The target is bacterial small ribosomal subunit protein bS16, a component of the 30S subunit, and the binder is a nanobody.

Target sequence: MSVKIRLARRGKKNAPFYHIVVSDERQPRDSSFVELVGTYDVSSKEKRVVADKERIAYWLSKGAKPTETVSKLIKNI

Starting nanobody: QVQLQESGGGLVQAGGSLRLSCAASGNLSSIKSMGWYRQAPGKEREFVAGILFDGYTKYADSVKGRFTISRDNAKNTVYLQMNSLKPEDTAVYYCAVNKSLNPDREEAVDYWGQGTQVTVSS

This is the structural model for those sequences.
């Protein structure tokens, strides 16, 4: 099973907000994800990131591959 | 600490509706989601519905389309609107506050309500 840690777009067009999700590469079009591990509120001045560091570490240990954007977000928290 | 006060349970005929409420008080700063679980006699407790701090909702497949979870942030109160009730929905319903962004992760539930009985007669 190939899993990624990626952003999933939530929120409105003028107020972007993302979930950080673990997903299975085999079915990206269904928007199904295995686990929600964070949020990223781009619309706030703080660009607030909420991350479940324990769950992210678990999935990385199981070989999940974060996208480049996610990698930068979780390093800065 | 957190206190949870459930209300709205009762006896209803199949096809009917009930609305459960859960008012939360105390220190909620670490809570990421709130929701409802249920336990029928002789069965394990199961997730029903949950709502995150950002308004994202999640439902068990068995209730999707019939139940709606919502939240009044000003009152720190979560509601479960239960429509088209079936006898198999009969259970004790528990409000839960959860440290996880995934409200269906029972192991991350921090506080439980005392439960409110819902009985659906055929």
């Amino acid at each position: 099973m190939s899993v990624k840690i990626r952003l999933a777009r939530r929120g409105k067009k003028n107020a972007p907000f993302y979930h950080i999700v673990v997903s299975d590469e085999r079915q990206p079009r269904d928007s199904s994800f295995v686990e929600l591990v964070g949020t990223y509120d781009v619309s706030s001045k703080e660009k607030r990131v909420v991350a479940d560091k324990e769950r992210i570490a678990y999935w990385l240990s199981k070989g999940a591959k974060p996208t480049e954007t996610v990698s930068k977000l979780i390093k800065n928290i | 600490q957190v206190q949870l006060q459930e209300s709205g349970g009762g006896l209803v005929q199949a096809g009917g509706s009930l609305r459960l409420s859960c008012a939360a008080s105390g220190n909620l700063s670490s809570i990421k989601s709130m929701g409802w679980y249920r336990q029928a006699p002789g069965k394990e407790r199961e997730f029903v519905a949950g709502i995150l701090f950002d308004g994202y909702t999640k439902y068990a497949d068995s209730v999707k389309g019939r139940f709606t979870i919502s939240r009044d942030n000003a009152k720190n109160t979560v509601y479960l609107q239960m429509n088209s009730l079936k006898p198999e929905d009969t259970a004790v319903y528990y409000c839960a506050v959860n440290k996880s962004l995934n409200p269906d992760r029972e192991e991350a539930v921090d506080y439980w309500g005392q439960g409110t009985q819902v009985t659906v007669s055929s």

The site lies mostly on the target's strands, at Phe17, His19, Val34 to Thr39, Val50 and Ala51. Around them are the loop residues Arg10, Phe33, Lys47 and Asp52, and Arg55 in a helix. Numbering runs sequentially along each chain and follows no antibody scheme.

Every structure and binding outcome here comes from computation, not from measurement. Each mutant is made from and compared with the template, the best design up to that point. Changes are always in the nanobody.

## Mutant 1

Changing leucine 52 to isoleucine and tyrosine 56 to asparagine, both in CDR2, weakens the modelled interaction. In the template, Leu52 rests on the target's Leu36, and the Tyr56 ring lies against its Arg10, His19 and Phe33. The mutant cannot be placed reliably. Asparagine probably covers too little of that patch, though either change could be responsible.

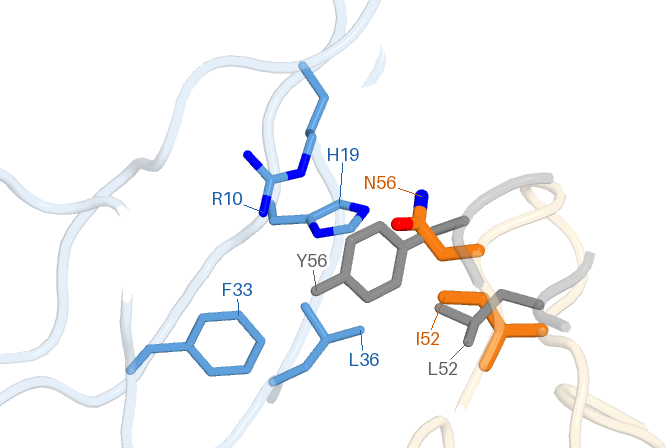
Leucine 52 to isoleucine and tyrosine 56 to asparagine, with the old side chains in gray, the new in orange and the target's Arg10, His19, Phe33 and Leu36 in blue. Only one of the repeated predictions is pictured each time, with dashes for its possible hydrogen bonds; the text goes by what most predictions agree on, which may be fewer bonds.

## Mutant 2

With asparagine 102 to methionine in CDR3, the design ranks worse. Asn102 touches the target's Leu36 and hydrogen-bonds to its backbone. Methionine's side chain cannot replace that bond, which may be why the binding position becomes uncertain in this template.

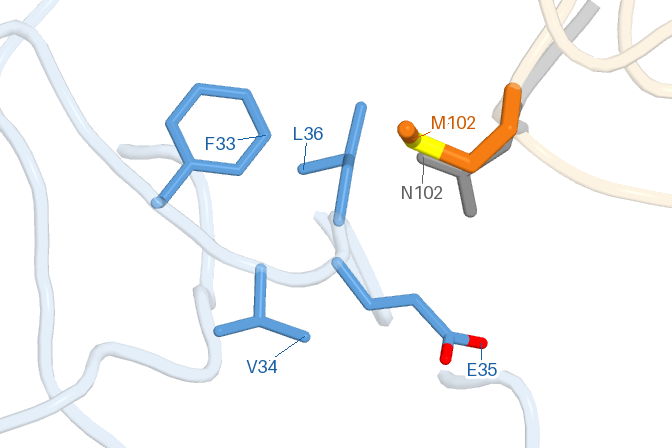
Asparagine 102 to methionine beside the target's Phe33, Val34, Glu35 and Leu36.

## Mutant 3

Tyrosine 56 to glutamate also ranks worse, and no dependable complex emerges. A negative charge might seem to suit the target's Arg10, but it comes at the price of the ring that meets His19 and Phe33. The patch appears to need that flat surface more than an opposite charge.

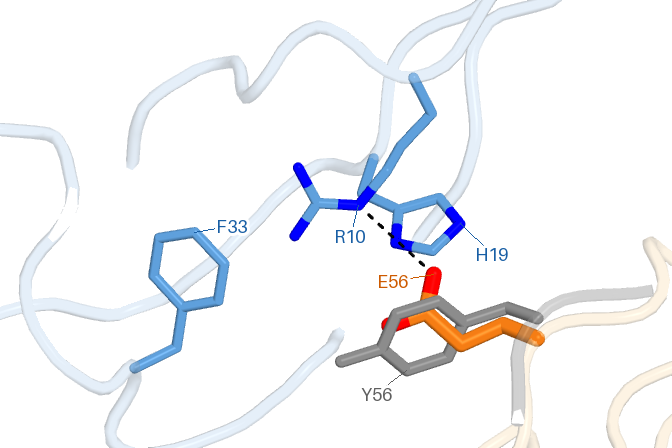
Tyrosine 56 to glutamate near the target's Arg10, His19 and Phe33.

## Mutant 4

The CDR3 pair leucine 101 to tryptophan and asparagine 102 to valine gives a weaker modelled interaction. Leu101 sits over the target's Leu36 and Gly38, and neither new residue has a clear placement. Valine gives up the hydrogen bond to the Leu36 backbone and tryptophan may be too bulky, but their effects cannot be separated.

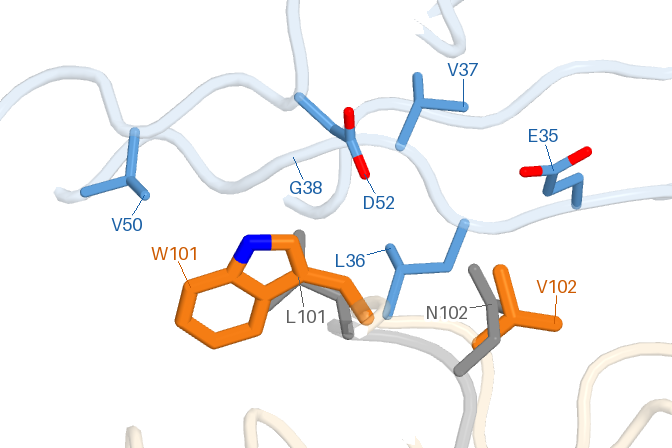
Leucine 101 to tryptophan and asparagine 102 to valine, with the target's Glu35 to Gly38, Val50 and Asp52.

## Mutant 5

Combining tyrosine 56 to glutamine with leucine 101 to arginine ranks far worse, leaving the binding mode unresolved. The ring against the target's Arg10, His19 and Phe33 is gone, and a charge replaces the leucine over Leu36 and Gly38. Removing nonpolar surface from both loops is a plausible cause.

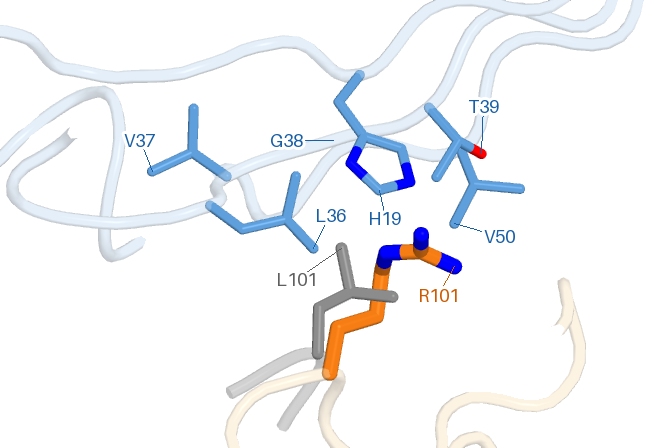
Leucine 101 to arginine, overlaid on the template's pose near the target's Leu36 to Thr39 and Val50.

## Mutant 6

In CDR1, lysine 32 to tryptophan with serine 33 to threonine strengthens the modelled interaction. Trp32 meets the target's Val50, as the lysine did, and position 33 has no lasting contact before or after. Elsewhere, the nanobody's Phe53 gains Val50, Tyr56 gains Leu36, and Arg105 forms a salt bridge with Glu35.

A broad ring is likely a better partner for valine than lysine is, though threonine could contribute by shaping the loop. Both changes enter the template.

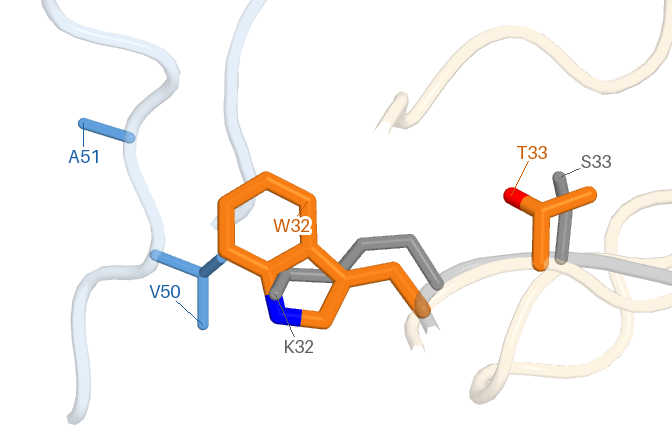
Lysine 32 to tryptophan and serine 33 to threonine beside the target's Val50 and Ala51.

## Mutant 7

Tyrosine 56 to arginine makes the modelled interaction much weaker. Tyr56 now lies on the target's His19 and Leu36, whereas the arginine mutant finds no convincing fit. Repulsion from the nearby Arg10 may add to the damage, but glutamate also ranks worse here, so the missing ring is the likelier common cause.

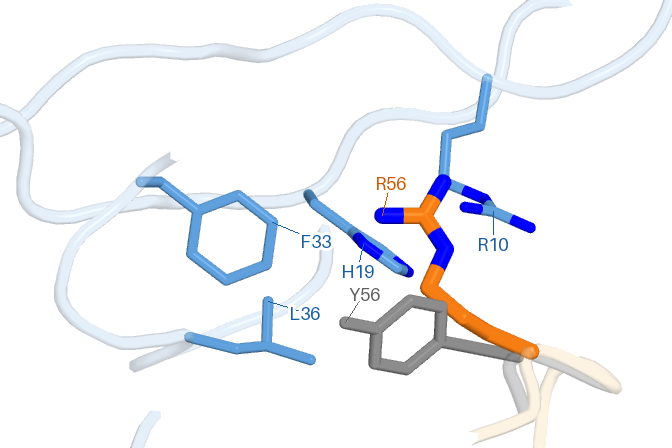
Tyrosine 56 to arginine, overlaid on the template's pose with the target's Arg10, His19, Phe33 and Leu36.

## Mutant 8

The design ranks better with leucine 101 to phenylalanine and asparagine 102 to methionine. Leu101 covers the target's Leu36, Val37 and Gly38, and Phe101 extends that coverage to Thr39, Val50, Ala51 and Asp52. Glycine has no side chain, which probably lets a ring lie close to the strand. Met102 loses the backbone hydrogen bond but runs along the target's Phe33, Glu35 and Leu36. The nanobody's Phe53 loses touch with Val50.

Methionine alone ranks worse in mutant 2, so its value may depend on Phe101 or on the new CDR1. The pair is carried forward.

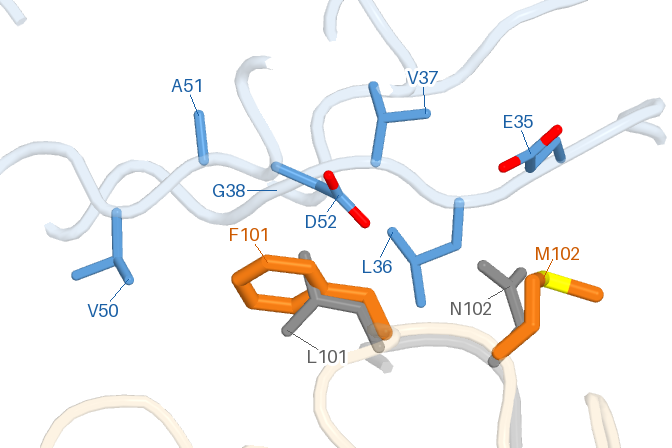
Leucine 101 to phenylalanine and asparagine 102 to methionine against the target's Glu35 to Gly38 and Val50 to Asp52.

## Mutant 9

On its own, leucine 52 to isoleucine ranks worse. Both residues only graze the target's His19 and Leu36, so the contacts do not explain the difference. Branching closer to the backbone may suit this part of CDR2 less well.

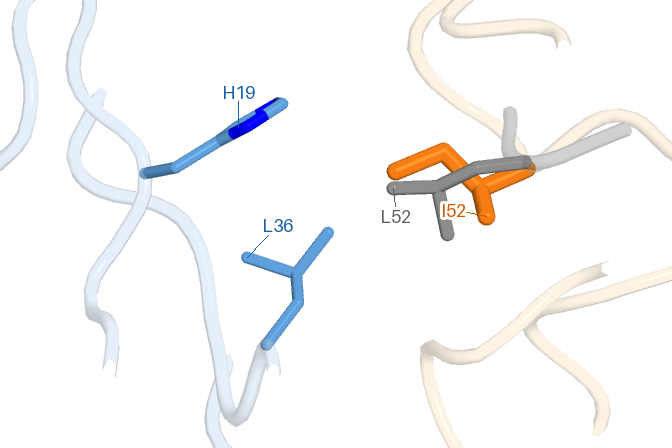
Leucine 52 to isoleucine near the target's His19 and Leu36.

## Mutant 10

Aspartate 54 to serine plus tyrosine 56 to valine sharply weakens the modelled interaction. Asp54 lies against the target's Phe17 and hydrogen-bonds to His19, while Tyr56 covers His19, Phe33 and Leu36. The smaller replacements probably fall short of these partners, and the mutant has no well-defined position.

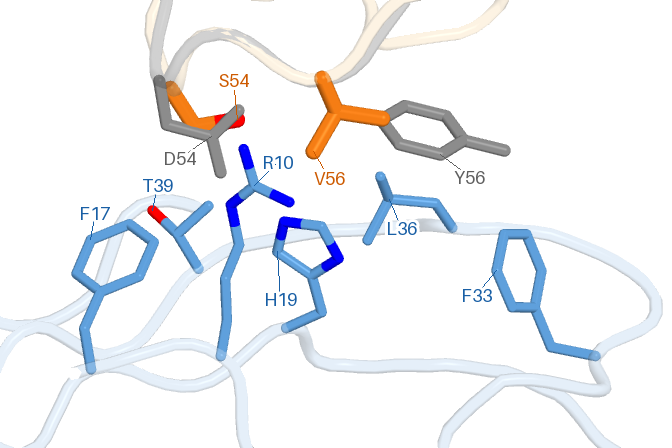
Aspartate 54 to serine and tyrosine 56 to valine, overlaid on the template's pose near the target's Phe17, His19, Phe33 and Leu36.

## Mutant 11

A far worse rank follows aspartate 54 to asparagine with glycine 55 to arginine, and the docking is uncertain. Asparagine keeps the size of Asp54 but lacks its charge, which may matter for the bond to the target's His19. Gly55 makes no regular contact, but arginine there could strain the turn or repel the target's Arg10.

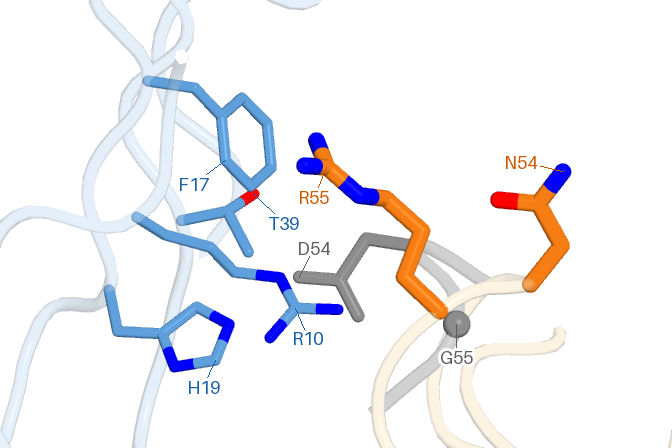
Aspartate 54 to asparagine and glycine 55 to arginine, overlaid on the template's pose near the target's Arg10, Phe17 and His19.

## Mutant 12

Aspartate 54 to leucine alone ranks far worse, with no trustworthy placement. Leucine could in principle rest on the target's Phe17, but it cannot hydrogen-bond to His19. This single change suggests that aspartate's polar interaction is worth more than added hydrophobic surface.

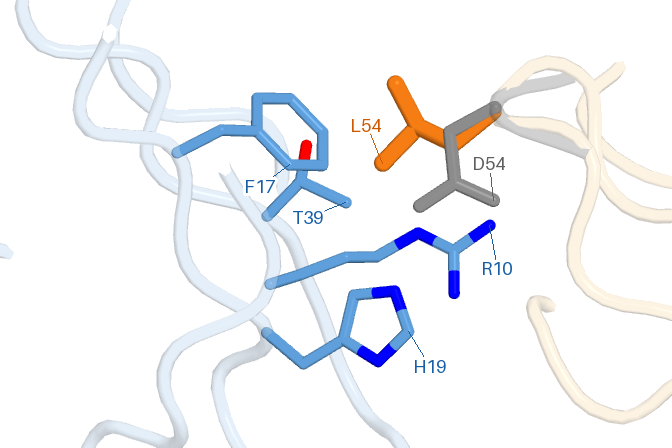
Aspartate 54 to leucine, overlaid on the template's pose near the target's Arg10, Phe17 and His19.

## Mutant 13

After phenylalanine 101 to leucine and methionine 102 to alanine, the modelled interaction is much weaker. The template's pair spans the target's Phe33, Glu35 to Thr39 and Val50 to Asp52, while the smaller pair does not settle on the site. Leucine is workable in earlier templates beside Asn102, but alanine offers neither asparagine's hydrogen bond nor methionine's reach.

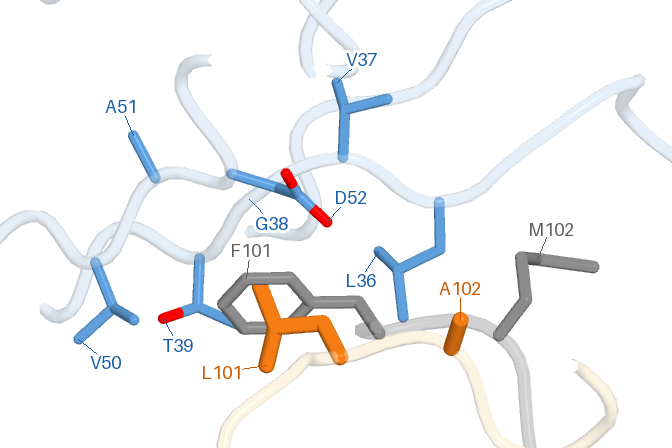
Phenylalanine 101 to leucine and methionine 102 to alanine, with the target's Leu36 to Thr39 and Val50 to Asp52.

## Mutant 14

Phenylalanine 53 to arginine together with phenylalanine 101 to methionine ranks far worse. The template's Phe53 leans on the target's Thr39, and Phe101 covers the adjoining strand surface. Without these rings the complex is poorly defined, perhaps because flexible side chains fit a shallow surface less firmly. Either loss could dominate.

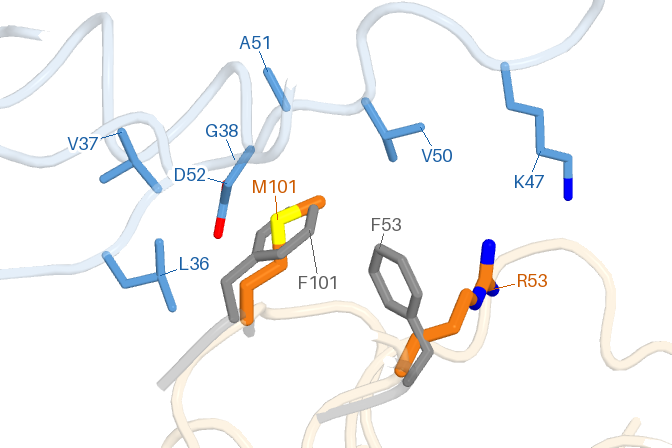
Phenylalanine 53 to arginine and phenylalanine 101 to methionine, overlaid on the template's pose near the target's Leu36 to Gly38, Lys47 and Val50 to Asp52.

## Mutant 15

In CDR3, arginine 105 to tyrosine greatly weakens the modelled interaction and leaves the pose in doubt. Arg105 forms a salt bridge with the target's Glu35 while sitting close to the like-charged Arg55. Tyrosine removes both the attraction and the repulsion, so the result suggests that the salt bridge matters more.

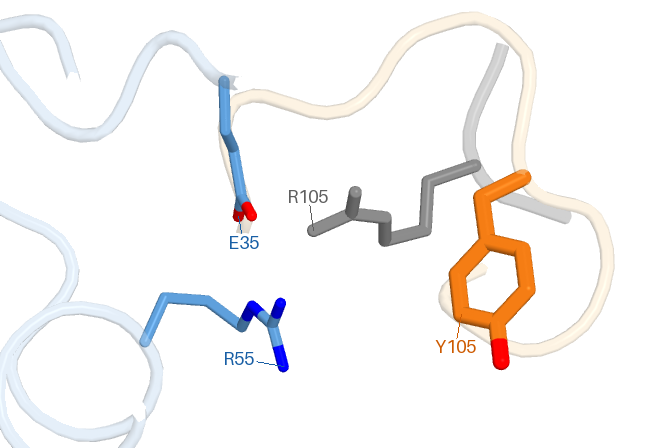
Arginine 105 to tyrosine, overlaid on the template's pose with the target's Glu35 and Arg55.

## Mutant 16

With asparagine 98 to serine, near the start of CDR3, the design ranks better. Neither residue keeps a contact with the target, so the interface offers no direct explanation. The smaller side chain may help the loop adopt its bound shape. Ser98 joins the template.

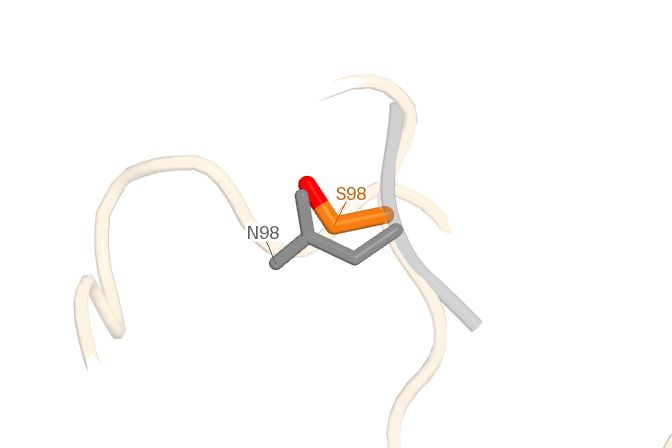
Asparagine 98 to serine, with no target residue close enough to be drawn.

## Mutant 17

Tryptophan 32 to tyrosine and lysine 99 to glutamate together rank worse. Tyr32 still meets the target's Val50, though with a smaller ring. In CDR3, Lys99 brushes the target's Asp52, and Glu99 loses that contact. Reduced coverage or an acid near Asp52 could each account for the drop.

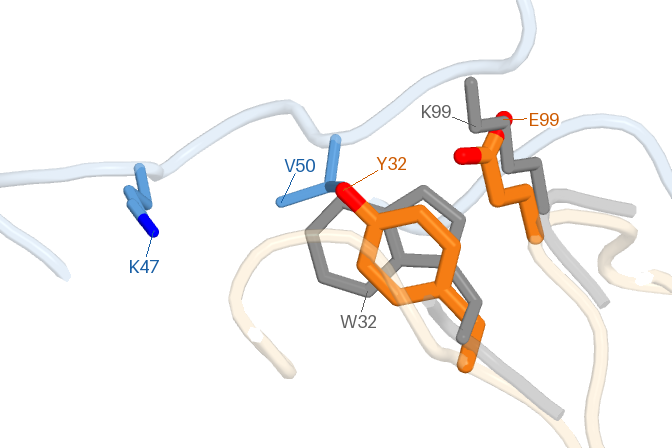
Tryptophan 32 to tyrosine and lysine 99 to glutamate near the target's Lys47 and Val50.

## Mutant 18

The modelled interaction becomes far weaker with aspartate 54 to serine and phenylalanine 101 to leucine. The mutant cannot be positioned with confidence. It replaces both the acid bonded to the target's His19 and the ring over Leu36 to Thr39, probably loosening CDR2 and CDR3 at once.

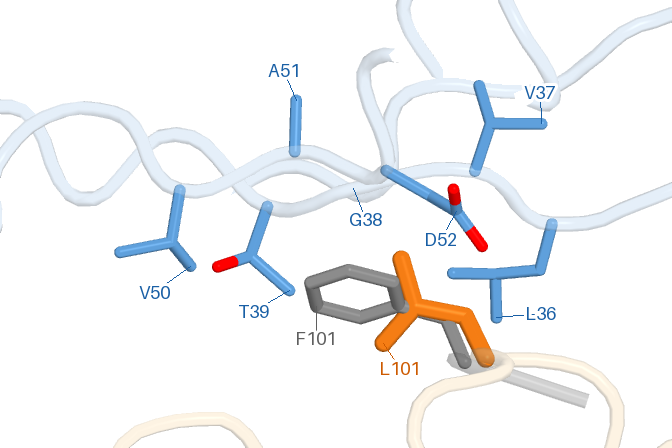
Phenylalanine 101 to leucine, overlaid on the template's pose with the target's Leu36 to Thr39 and Val50 to Asp52.

## Mutant 19

Leucine 52 to alanine with tyrosine 56 to glutamine ranks far worse and yields no reliable arrangement. Both original residues touch the target's Leu36, and Tyr56 also reaches Arg10 and His19. The replacements likely leave this patch poorly covered, in line with the other mutants that lack the tyrosine.

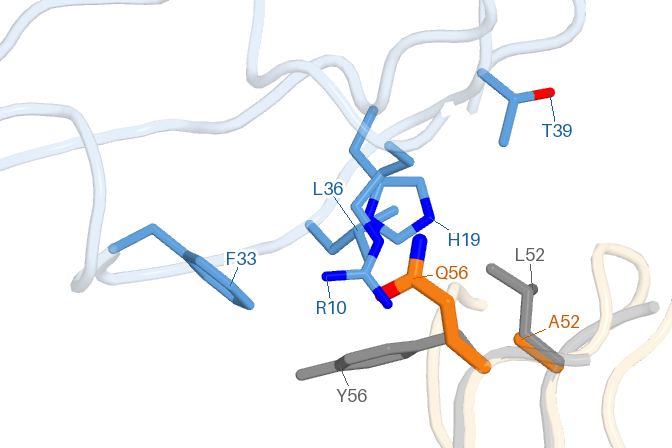
Leucine 52 to alanine and tyrosine 56 to glutamine, overlaid on the template's pose near the target's Arg10, His19, Phe33 and Leu36.

## The resulting design

The best design overall is mutant 16, which carries Trp32, Thr33, Ser98, Phe101 and Met102. It ranks far better than the starting nanobody, and its interface is predicted with confidence.

Final sequence: QVQLQESGGGLVQAGGSLRLSCAASGNLSSIWTMGWYRQAPGKEREFVAGILFDGYTKYADSVKGRFTISRDNAKNTVYLQMNSLKPEDTAVYYCAVSKSFMPDREEAVDYWGQGTQVTVSS

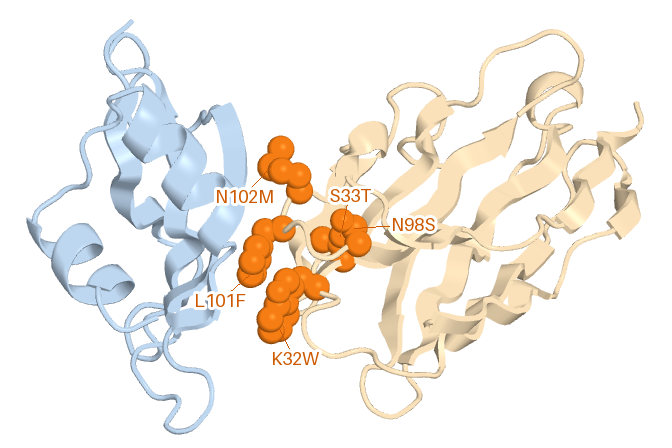
The whole final complex, with the target in pale blue, the nanobody in pale orange and the side chains that differ from the start as orange spheres.

## What the target wants

The predictions favor broad nonpolar coverage of the target's strands around Leu36, Gly38 and Val50. The nanobody's Phe101 supplies the widest contact, paired with Met102 along the target's Phe33, Glu35 and Leu36. Trp32 and Phe53 both meet Val50 in the final model, and Phe53 also touches Thr39. The evidence for these residues, and for Thr33, comes from combined changes, so they are best kept together.

The predictions also favor aspartate at nanobody position 54 to hydrogen-bond with His19, tyrosine at 56 to cover Arg10, His19 and Leu36, and arginine at 105 to pair with Glu35. Leucine is preferred to isoleucine at 52, and serine to asparagine at 98, for reasons the contacts do not show.

The changes to avoid, on these predictions, are replacing the Tyr56 ring with a polar, charged or small side chain, removing the charge at 54 or 105, and shrinking the pair at 101 and 102. Extra hydrophobic bulk is no general remedy: it appears to help over the target's nonpolar surface, but not in place of the polar partners for His19 and Glu35.